Designing a minibinder against a mannose transporter subunit

The target is PTS mannose transporter subunit IIA, from Bacilli: MKAIFVCTHGNAAKELIQSAEMICGKQENTSFVPFEVNESAENLQAKIASEVAKLDLTEGILFLTDLKGGTPFNVLVRLLRNFDAVELVAGVNIPLLLEAFLSRETLSLKELANQVAETGRLGIYEYAAPLEEIEEDF

The starting binder has 87 residues: SRRREIRRAMARAIREFRRKMRKFRRRLRKLRRKLRRVERRSRRRGGSGEDEREARRIRRAIKRLEEEMEFEYLFFRAQMRRLRRLQ

Predicted structure:
Amino acid sequence: MKAIFVCTHGNAAKELIQSAEMICGKQENTSFVPFEVNESAENLQAKIASEVAKLDLTEGILFLTDLKGGTPFNVLVRLLRNFDAVELVAGVNIPLLLEAFLSRETLSLKELANQVAETGRLGIYEYAAPLEEIEEDF
Amino acid sequence: SRRREIRRAMARAIREFRRKMRKFRRRLRKLRRKLRRVERRSRRRGGSGEDEREARRIRRAIKRLEEEMEFEYLFFRAQMRRLRRLQ
Repeated sequence: MKAIFVCTHGNAAKELIQSAEMICGKQENTSFVPFEVNESAENLQAKIASEVAKLDLTEGILFLTDLKGGTPFNVLVRLLRNFDAVELVAGVNIPLLLEAFLSRETLSLKELANQVAETGRLGIYEYAAPLEEIEEDF
Repeated sequence: SRRREIRRAMARAIREFRRKMRKFRRRLRKLRRKLRRVERRSRRRGGSGEDEREARRIRRAIKRLEEEMEFEYLFFRAQMRRLRRLQ
């Protein structure tokens, strides 16, 4: 299975993974690193390299992060050249992670990156009254 | 047994998902029929502003309903994955 690695400002990565696992079950070949207050980009990069080395990379790796343009994102962009099969998606949320865990064994890495981004956007839902309320006297 | 209880939970999840999908599909058919009527009326009346606004509202409702169906499918897949790992 493809590796999944999450890096966020603070402990969001850990908590997001735990929430997704509560919904879909425990996940293997998955890891995370927090970006900590006052941590240098160089220290973060070393922490990421250490954790990624523990993963099975034979089917590639999907990097997930919280914010485009943040330090975690910029560090991950620099690391991309170190991997033969790698993709990076920013804006991680619970639906995005669920799709990653559910589809990483069936989609190519490129397809997976595209699909998790789409599912993440779908997961941002503004409540609207359904037309069913207009027909509630069925 | 635990395995039997898990199988029953999976069967309940499947039935519940199918029920939700039937309700969604019925709503979608109604919206699509309404859209076709509005679009035919609009063509007969030369594309009035009222008809176009109504058609846009119905198209948005259809898209929204389709997105809700995709989200329900995501949660169904997640639930089934969790239950299968407990067997």

The binder's second helix lies across a largely hydrophobic target surface that includes Ile23, Cys24, Leu98, Leu102, Leu122 and Tyr125, along with the acidic Glu99. Every structure and binding verdict here comes from prediction, not measurement. Throughout, the residues changed are the binder's, and those they touch are the target's.

What happens with aspartate in place of Glu67, tyrosine in place of Phe75 and isoleucine in place of Arg81? The originals touch Leu122, Ile23 and Leu102 respectively, and Arg81 also hydrogen-bonds to Phe101's backbone. Predicted affinity falls sharply. No reliable pose emerges, and the blame cannot be divided.

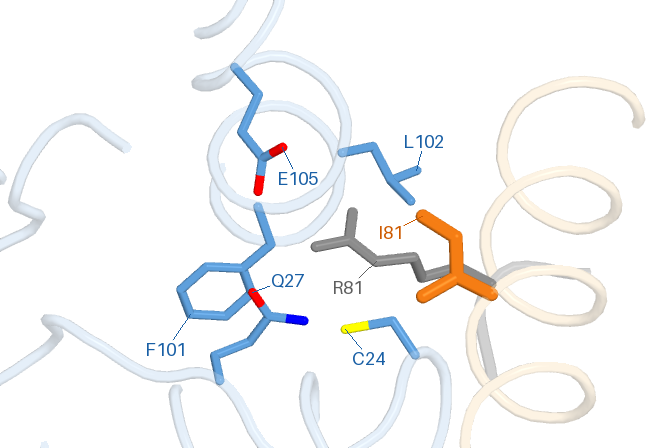
Isoleucine (orange) in place of Arg81 (gray), with target residues including Phe101 and Leu102 in blue. These views use one predicted model apiece and draw its polar contacts as dashes; the discussion ignores those that don't recur across predictions.

How about tryptophan in place of Ala78, leucine in place of Arg81 and glutamate in place of Arg85? Ala78 sits against Cys24, Arg81 against Leu102, and Arg85 bonds to Lys26's backbone. This variant badly underperforms in silico. Its placement is uncertain, though tryptophan may be too bulky for alanine's space.

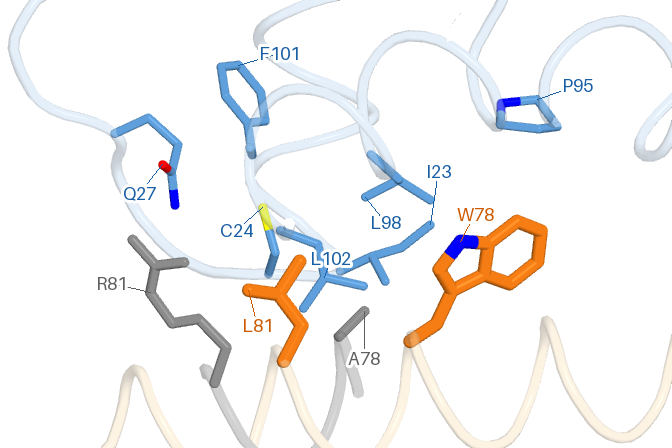
Tryptophan at 78 and leucine at 81, near the target's Cys24 and Leu102.

What of alanine in place of Glu68, arginine in place of Leu74 and valine in place of Arg77? Glu68 hydrogen-bonds to Tyr125, Leu74 nestles among Pro95, Leu98, Glu99 and Thr119, and Arg77 forms a salt bridge with Glu99. The variant is predicted to destabilize the complex severely. No pose is dependable; burying a charge and removing polar bonds could both contribute.

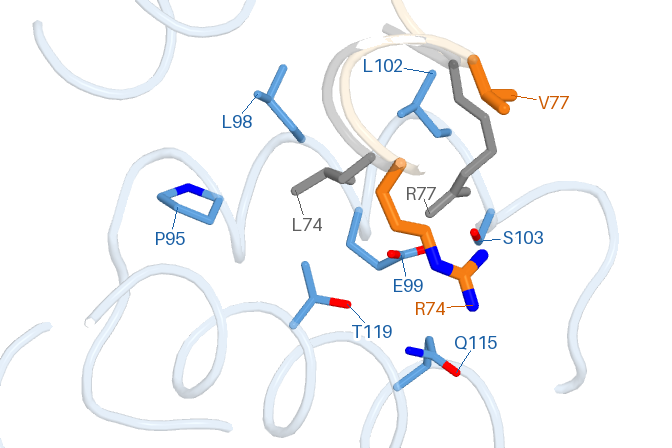
Arginine at 74 and valine at 77, near the target's Leu98 and Glu99.

What follows from tyrosine in place of Arg27, histidine in place of Arg64 and methionine in place of Arg81? Arg27 grazes Glu132, Arg64 contacts Glu126 and Ala128, and Arg81 meets Phe101 and Leu102. The modelled interface improves, making this the best design so far. Met81 lies against Cys24 and Leu102, while Tyr27 and His64 lack lasting contacts. Methionine's flexible, nonpolar chain may help, but it is not tested alone.

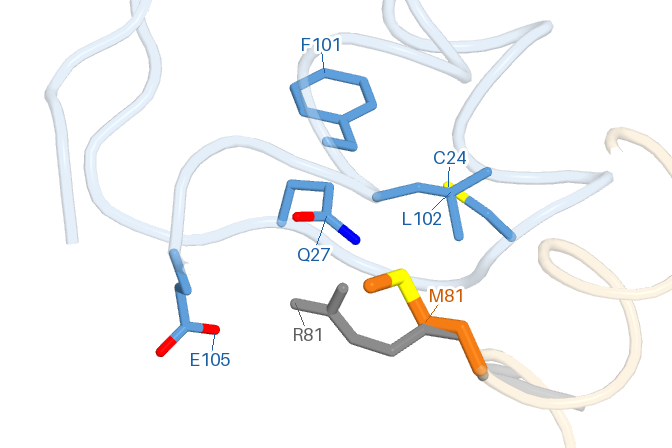
Methionine in place of Arg81, near the target's Cys24 and Leu102.

What does isoleucine in place of Arg77 do by itself? The arginine pairs with Glu99 and rests on Leu102. The variant is far less likely to bind, by the model. With no trustworthy pose, we can only infer that a short, branched side chain cannot replace arginine's reach and charge, as valine's result also suggests.

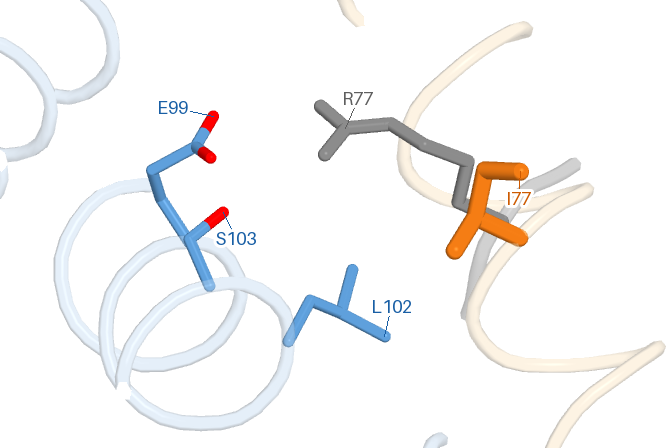
Isoleucine in place of Arg77, near the target's Glu99 and Leu102.

And leucine in place of Phe71, which now only brushes Leu122? Predicted affinity rises, and the change is kept. Leu71 contacts both Leu122 and Tyr125, and the binder's His64 gains a hydrogen bond to Glu126's backbone. Leucine probably fits this nonpolar patch better than a flat ring.

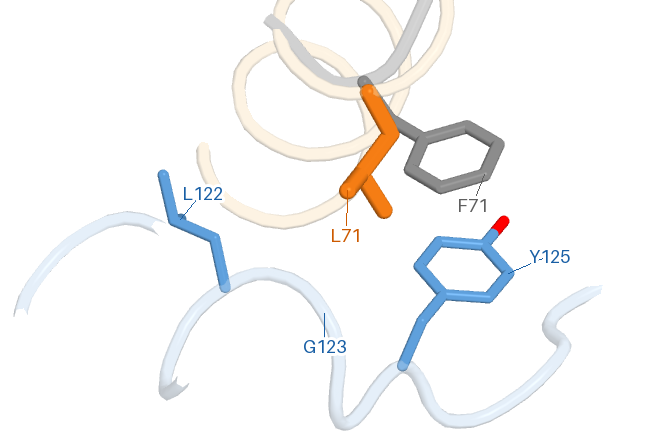
Leucine in place of Phe71, near the target's Leu122 and Tyr125.

What about isoleucine in place of Arg82, which covers Ile23, Cys24 and Gly25 and shares a backbone hydrogen bond with Cys24? The modelled interface deteriorates. Ile82 retains the packing on Ile23 and Cys24 but loses Gly25 and the bond, perhaps because its branched side chain shifts the helix.

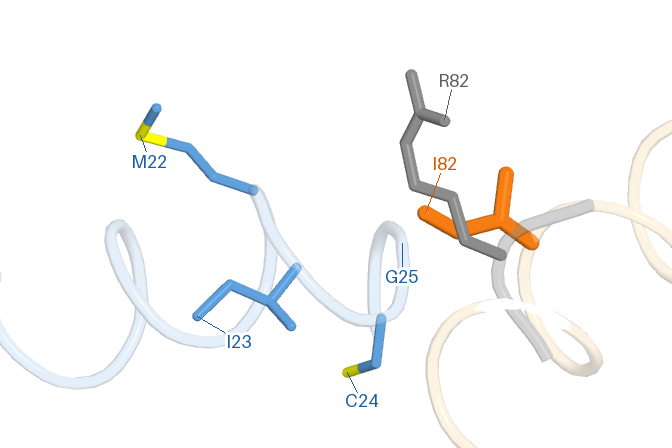
Isoleucine in place of Arg82, near the target's Ile23, Cys24 and Gly25.

How does the binder fare with leucine in place of Ala61, alanine in place of Glu70 and glutamate in place of Ala78? Ala61 skims Leu131, Glu70 touches Leu122, and Ala78 faces Ile23 and Cys24. It underperforms heavily in silico. The model finds no convincing pose; a larger, charged residue in alanine's nonpolar niche at 78 is one suspect.

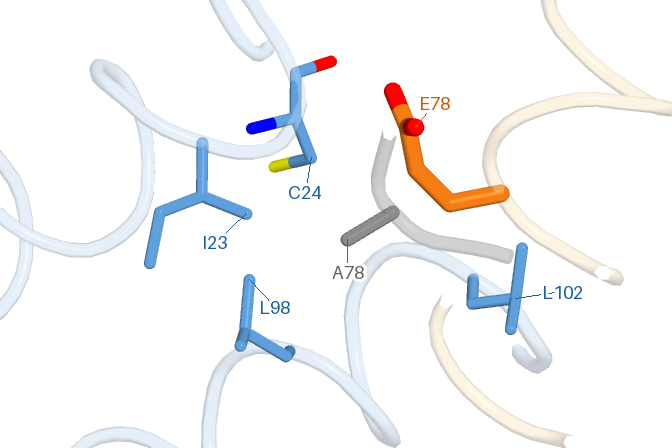
Glutamate in place of Ala78, near the target's Ile23 and Cys24.

What comes of isoleucine in place of Met81, which spans Cys24 and Leu102? Predicted affinity drops steeply. Ile81 reaches only Leu102, and the binder's Arg82 loses its backbone bond to Cys24. Since arginine and methionine both serve here, length without early branching seems to matter more than hydrophobicity.

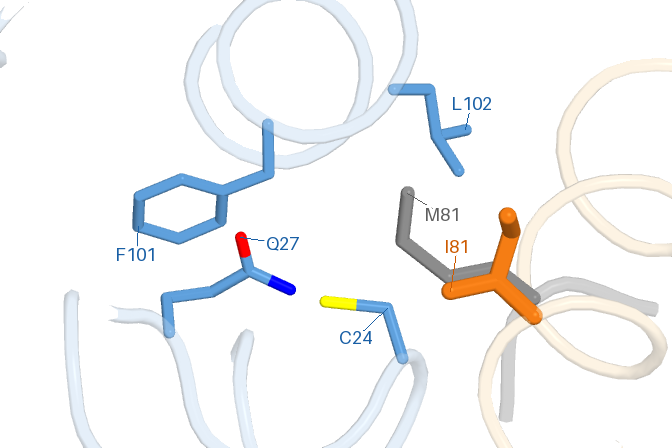
Isoleucine in place of Met81, near the target's Cys24 and Leu102.

What if we put tyrosine in place of Phe24, proline in place of Ala61 and asparagine in place of Glu67? Phe24 has no stable contact, Ala61 skims Leu131, and Glu67 touches Leu122. Predicted affinity holds about level, and the variant is set aside. Asn67 still meets Leu122, suggesting that this contact needs no charge, though the binder's His64 loses its bond to Glu126.

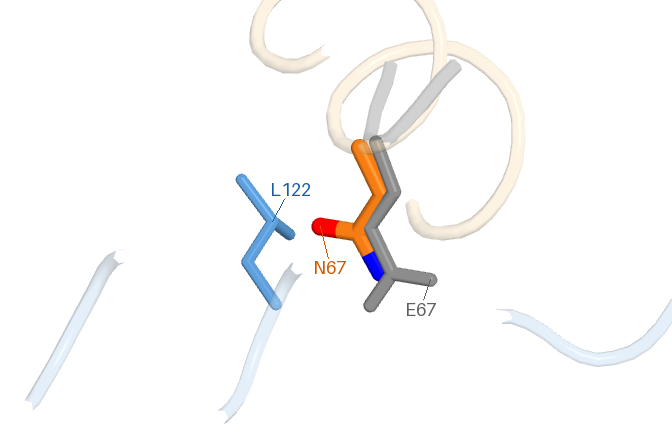
Asparagine in place of Glu67, beside the target's Leu122.

What about alanine in place of Arg29, glutamate in place of Tyr73 and glutamine in place of Arg85? Only Arg85 engages the target, at Lys26's backbone. The variant performs much like the best design so far in silico and is not kept. Gln85 preserves that bond and adds contact with Gly25, so a neutral hydrogen-bonding group appears sufficient.

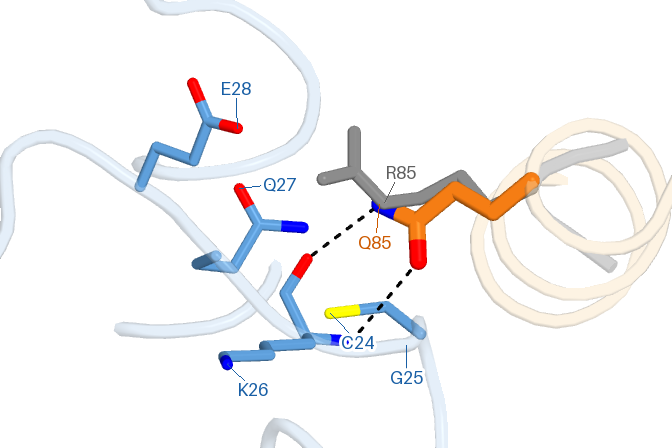
Glutamine in place of Arg85, near the target's Gly25 and Lys26.

And glutamine in place of Arg85 with alanine in place of Arg60 and threonine in place of Leu65? Again only Arg85 has a steady partner, Lys26. This combination is predicted to stabilize the complex, and all three changes carry forward. Gln85 behaves as before and the other two stay off the target, so the contacts leave the gain unexplained.

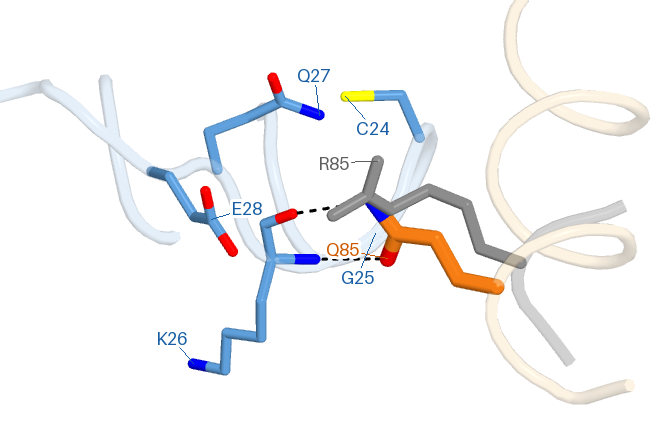
Glutamine in place of Arg85, beside the target's Gly25, Lys26 and Gln27.

What happens with arginine in place of both Tyr27 and His64, plus isoleucine in place of Glu70? By now Tyr27 contacts Pro130 and Leu131, His64 engages Tyr125, Glu126 and Ala128, and Glu70 touches Leu122. The variant is about as likely to bind, by the model, and is not adopted. Arg27 makes only glancing contacts, but Arg64 and Ile70 keep their predecessors' partners, suggesting some latitude at these positions.

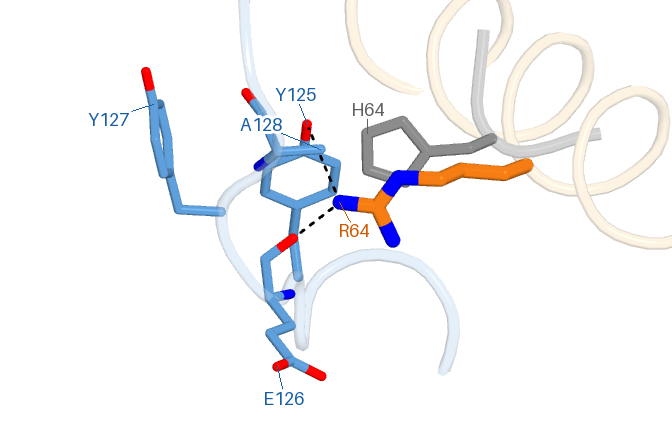
Arginine in place of His64, near the target's Tyr125, Glu126 and Ala128.

How about glutamate in place of Lys34, aspartate in place of Glu70 and histidine in place of Leu71? Lys34 has no regular partner, Glu70 and Leu71 share Leu122, and Leu71 also meets Tyr125. Predicted affinity falls. Asp70 and His71 hardly reach Leu122, so a shorter acid and a polar ring probably cover this patch poorly.

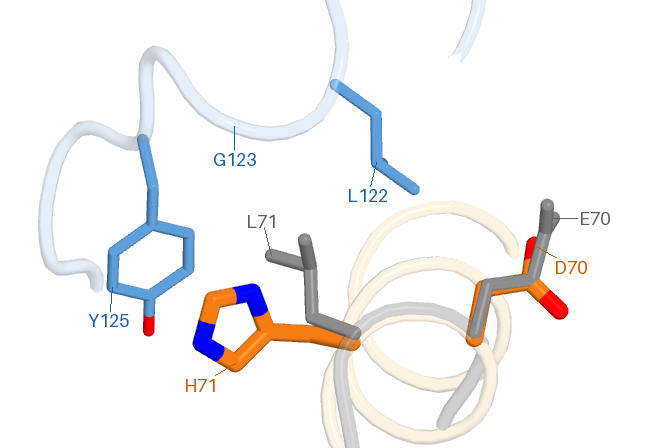
Aspartate at 70 and histidine at 71, near the target's Leu122 and Tyr125.

What of isoleucine in place of Lys20, alanine in place of Arg40 and leucine in place of Glu52, none of which holds onto the target? The modelled interface is essentially unchanged, and the variant is left behind. The replacements make no lasting contacts either, which likely explains the indifference.

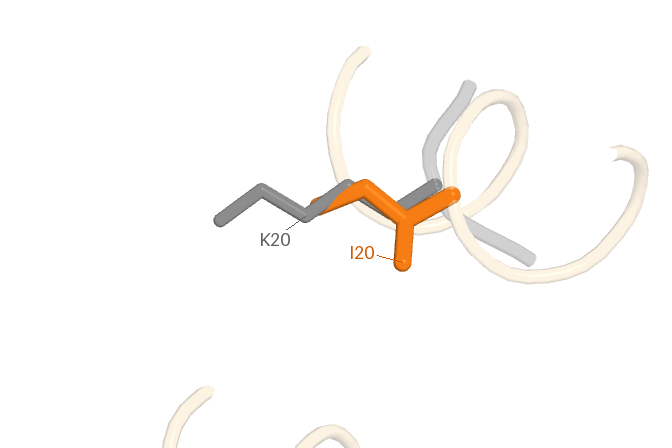
Isoleucine in place of Lys20, with no target residue close enough to draw.

What results from tyrosine in place of both Lys34 and Ala78, with tryptophan in place of Phe75? Lys34 is free, Phe75 touches Ile23, and Ala78 faces Ile23 and Cys24. The modelled interface deteriorates markedly. Tyr34 finds Ile134 and Phe138, Trp75 keeps Ile23, and Tyr78 meets Ile23, Leu98 and Leu102, but the binder's Leu74 loses Pro95 and Leu98. The added bulk may wedge the helix away.

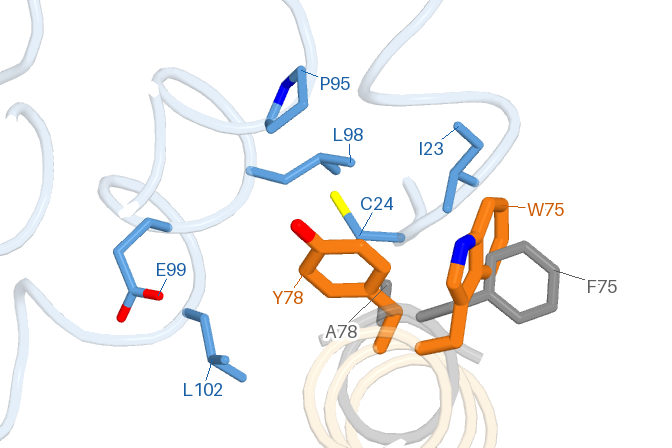
Tyrosine at 78 and tryptophan at 75, near the target's Ile23, Leu98 and Leu102.

And leucine in place of Phe75, which leans on Ile23? Predicted affinity scarcely moves, so phenylalanine stays. Leu75 has no steady contact, implying that the ring contributes little.

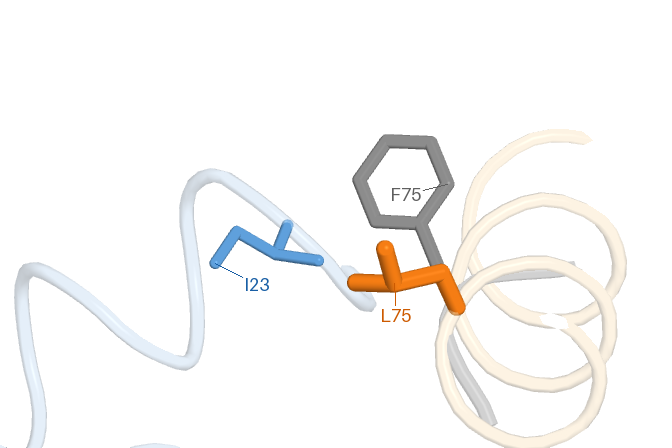
Leucine in place of Phe75, near the target's Ile23.

The best design overall carries Tyr27, Ala60, His64, Thr65, Leu71, Met81 and Gln85, and it far outperforms the start in silico, with a confidently modelled interface: SRRREIRRAMARAIREFRRKMRKFRRYLRKLRRKLRRVERRSRRRGGSGEDEREARRIRAAIKHTEEEMELEYLFFRAQMMRLRQLQ

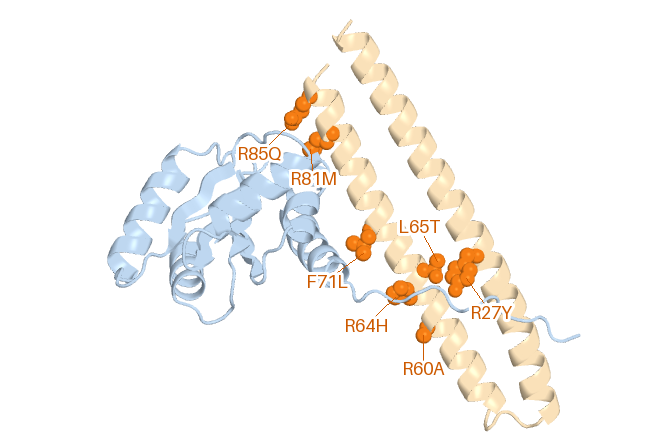
The final complex, with the target pale blue, the binder pale orange and changed side chains as orange spheres.

What, then, does this target want? The predictions favor a helix with leucine at 71 against the target's Leu122 and Tyr125, arginine at 77 to pair with Glu99, methionine at 81 spanning Cys24 and Leu102, and arginine at 82 along Ile23 to Gly25. They also favor keeping Leu74 in its largely nonpolar pocket and a small alanine at 78, although those positions change only in combinations. Hydrogen-bonding side chains at 64, 68 and 85 suit the target's loops, and positions 67, 70 and 75 allow some variety. By the model, the things to avoid are isoleucine at 77, 81 or 82, and probably charge at 74, bulk or charge at 78, and a polar ring at 71.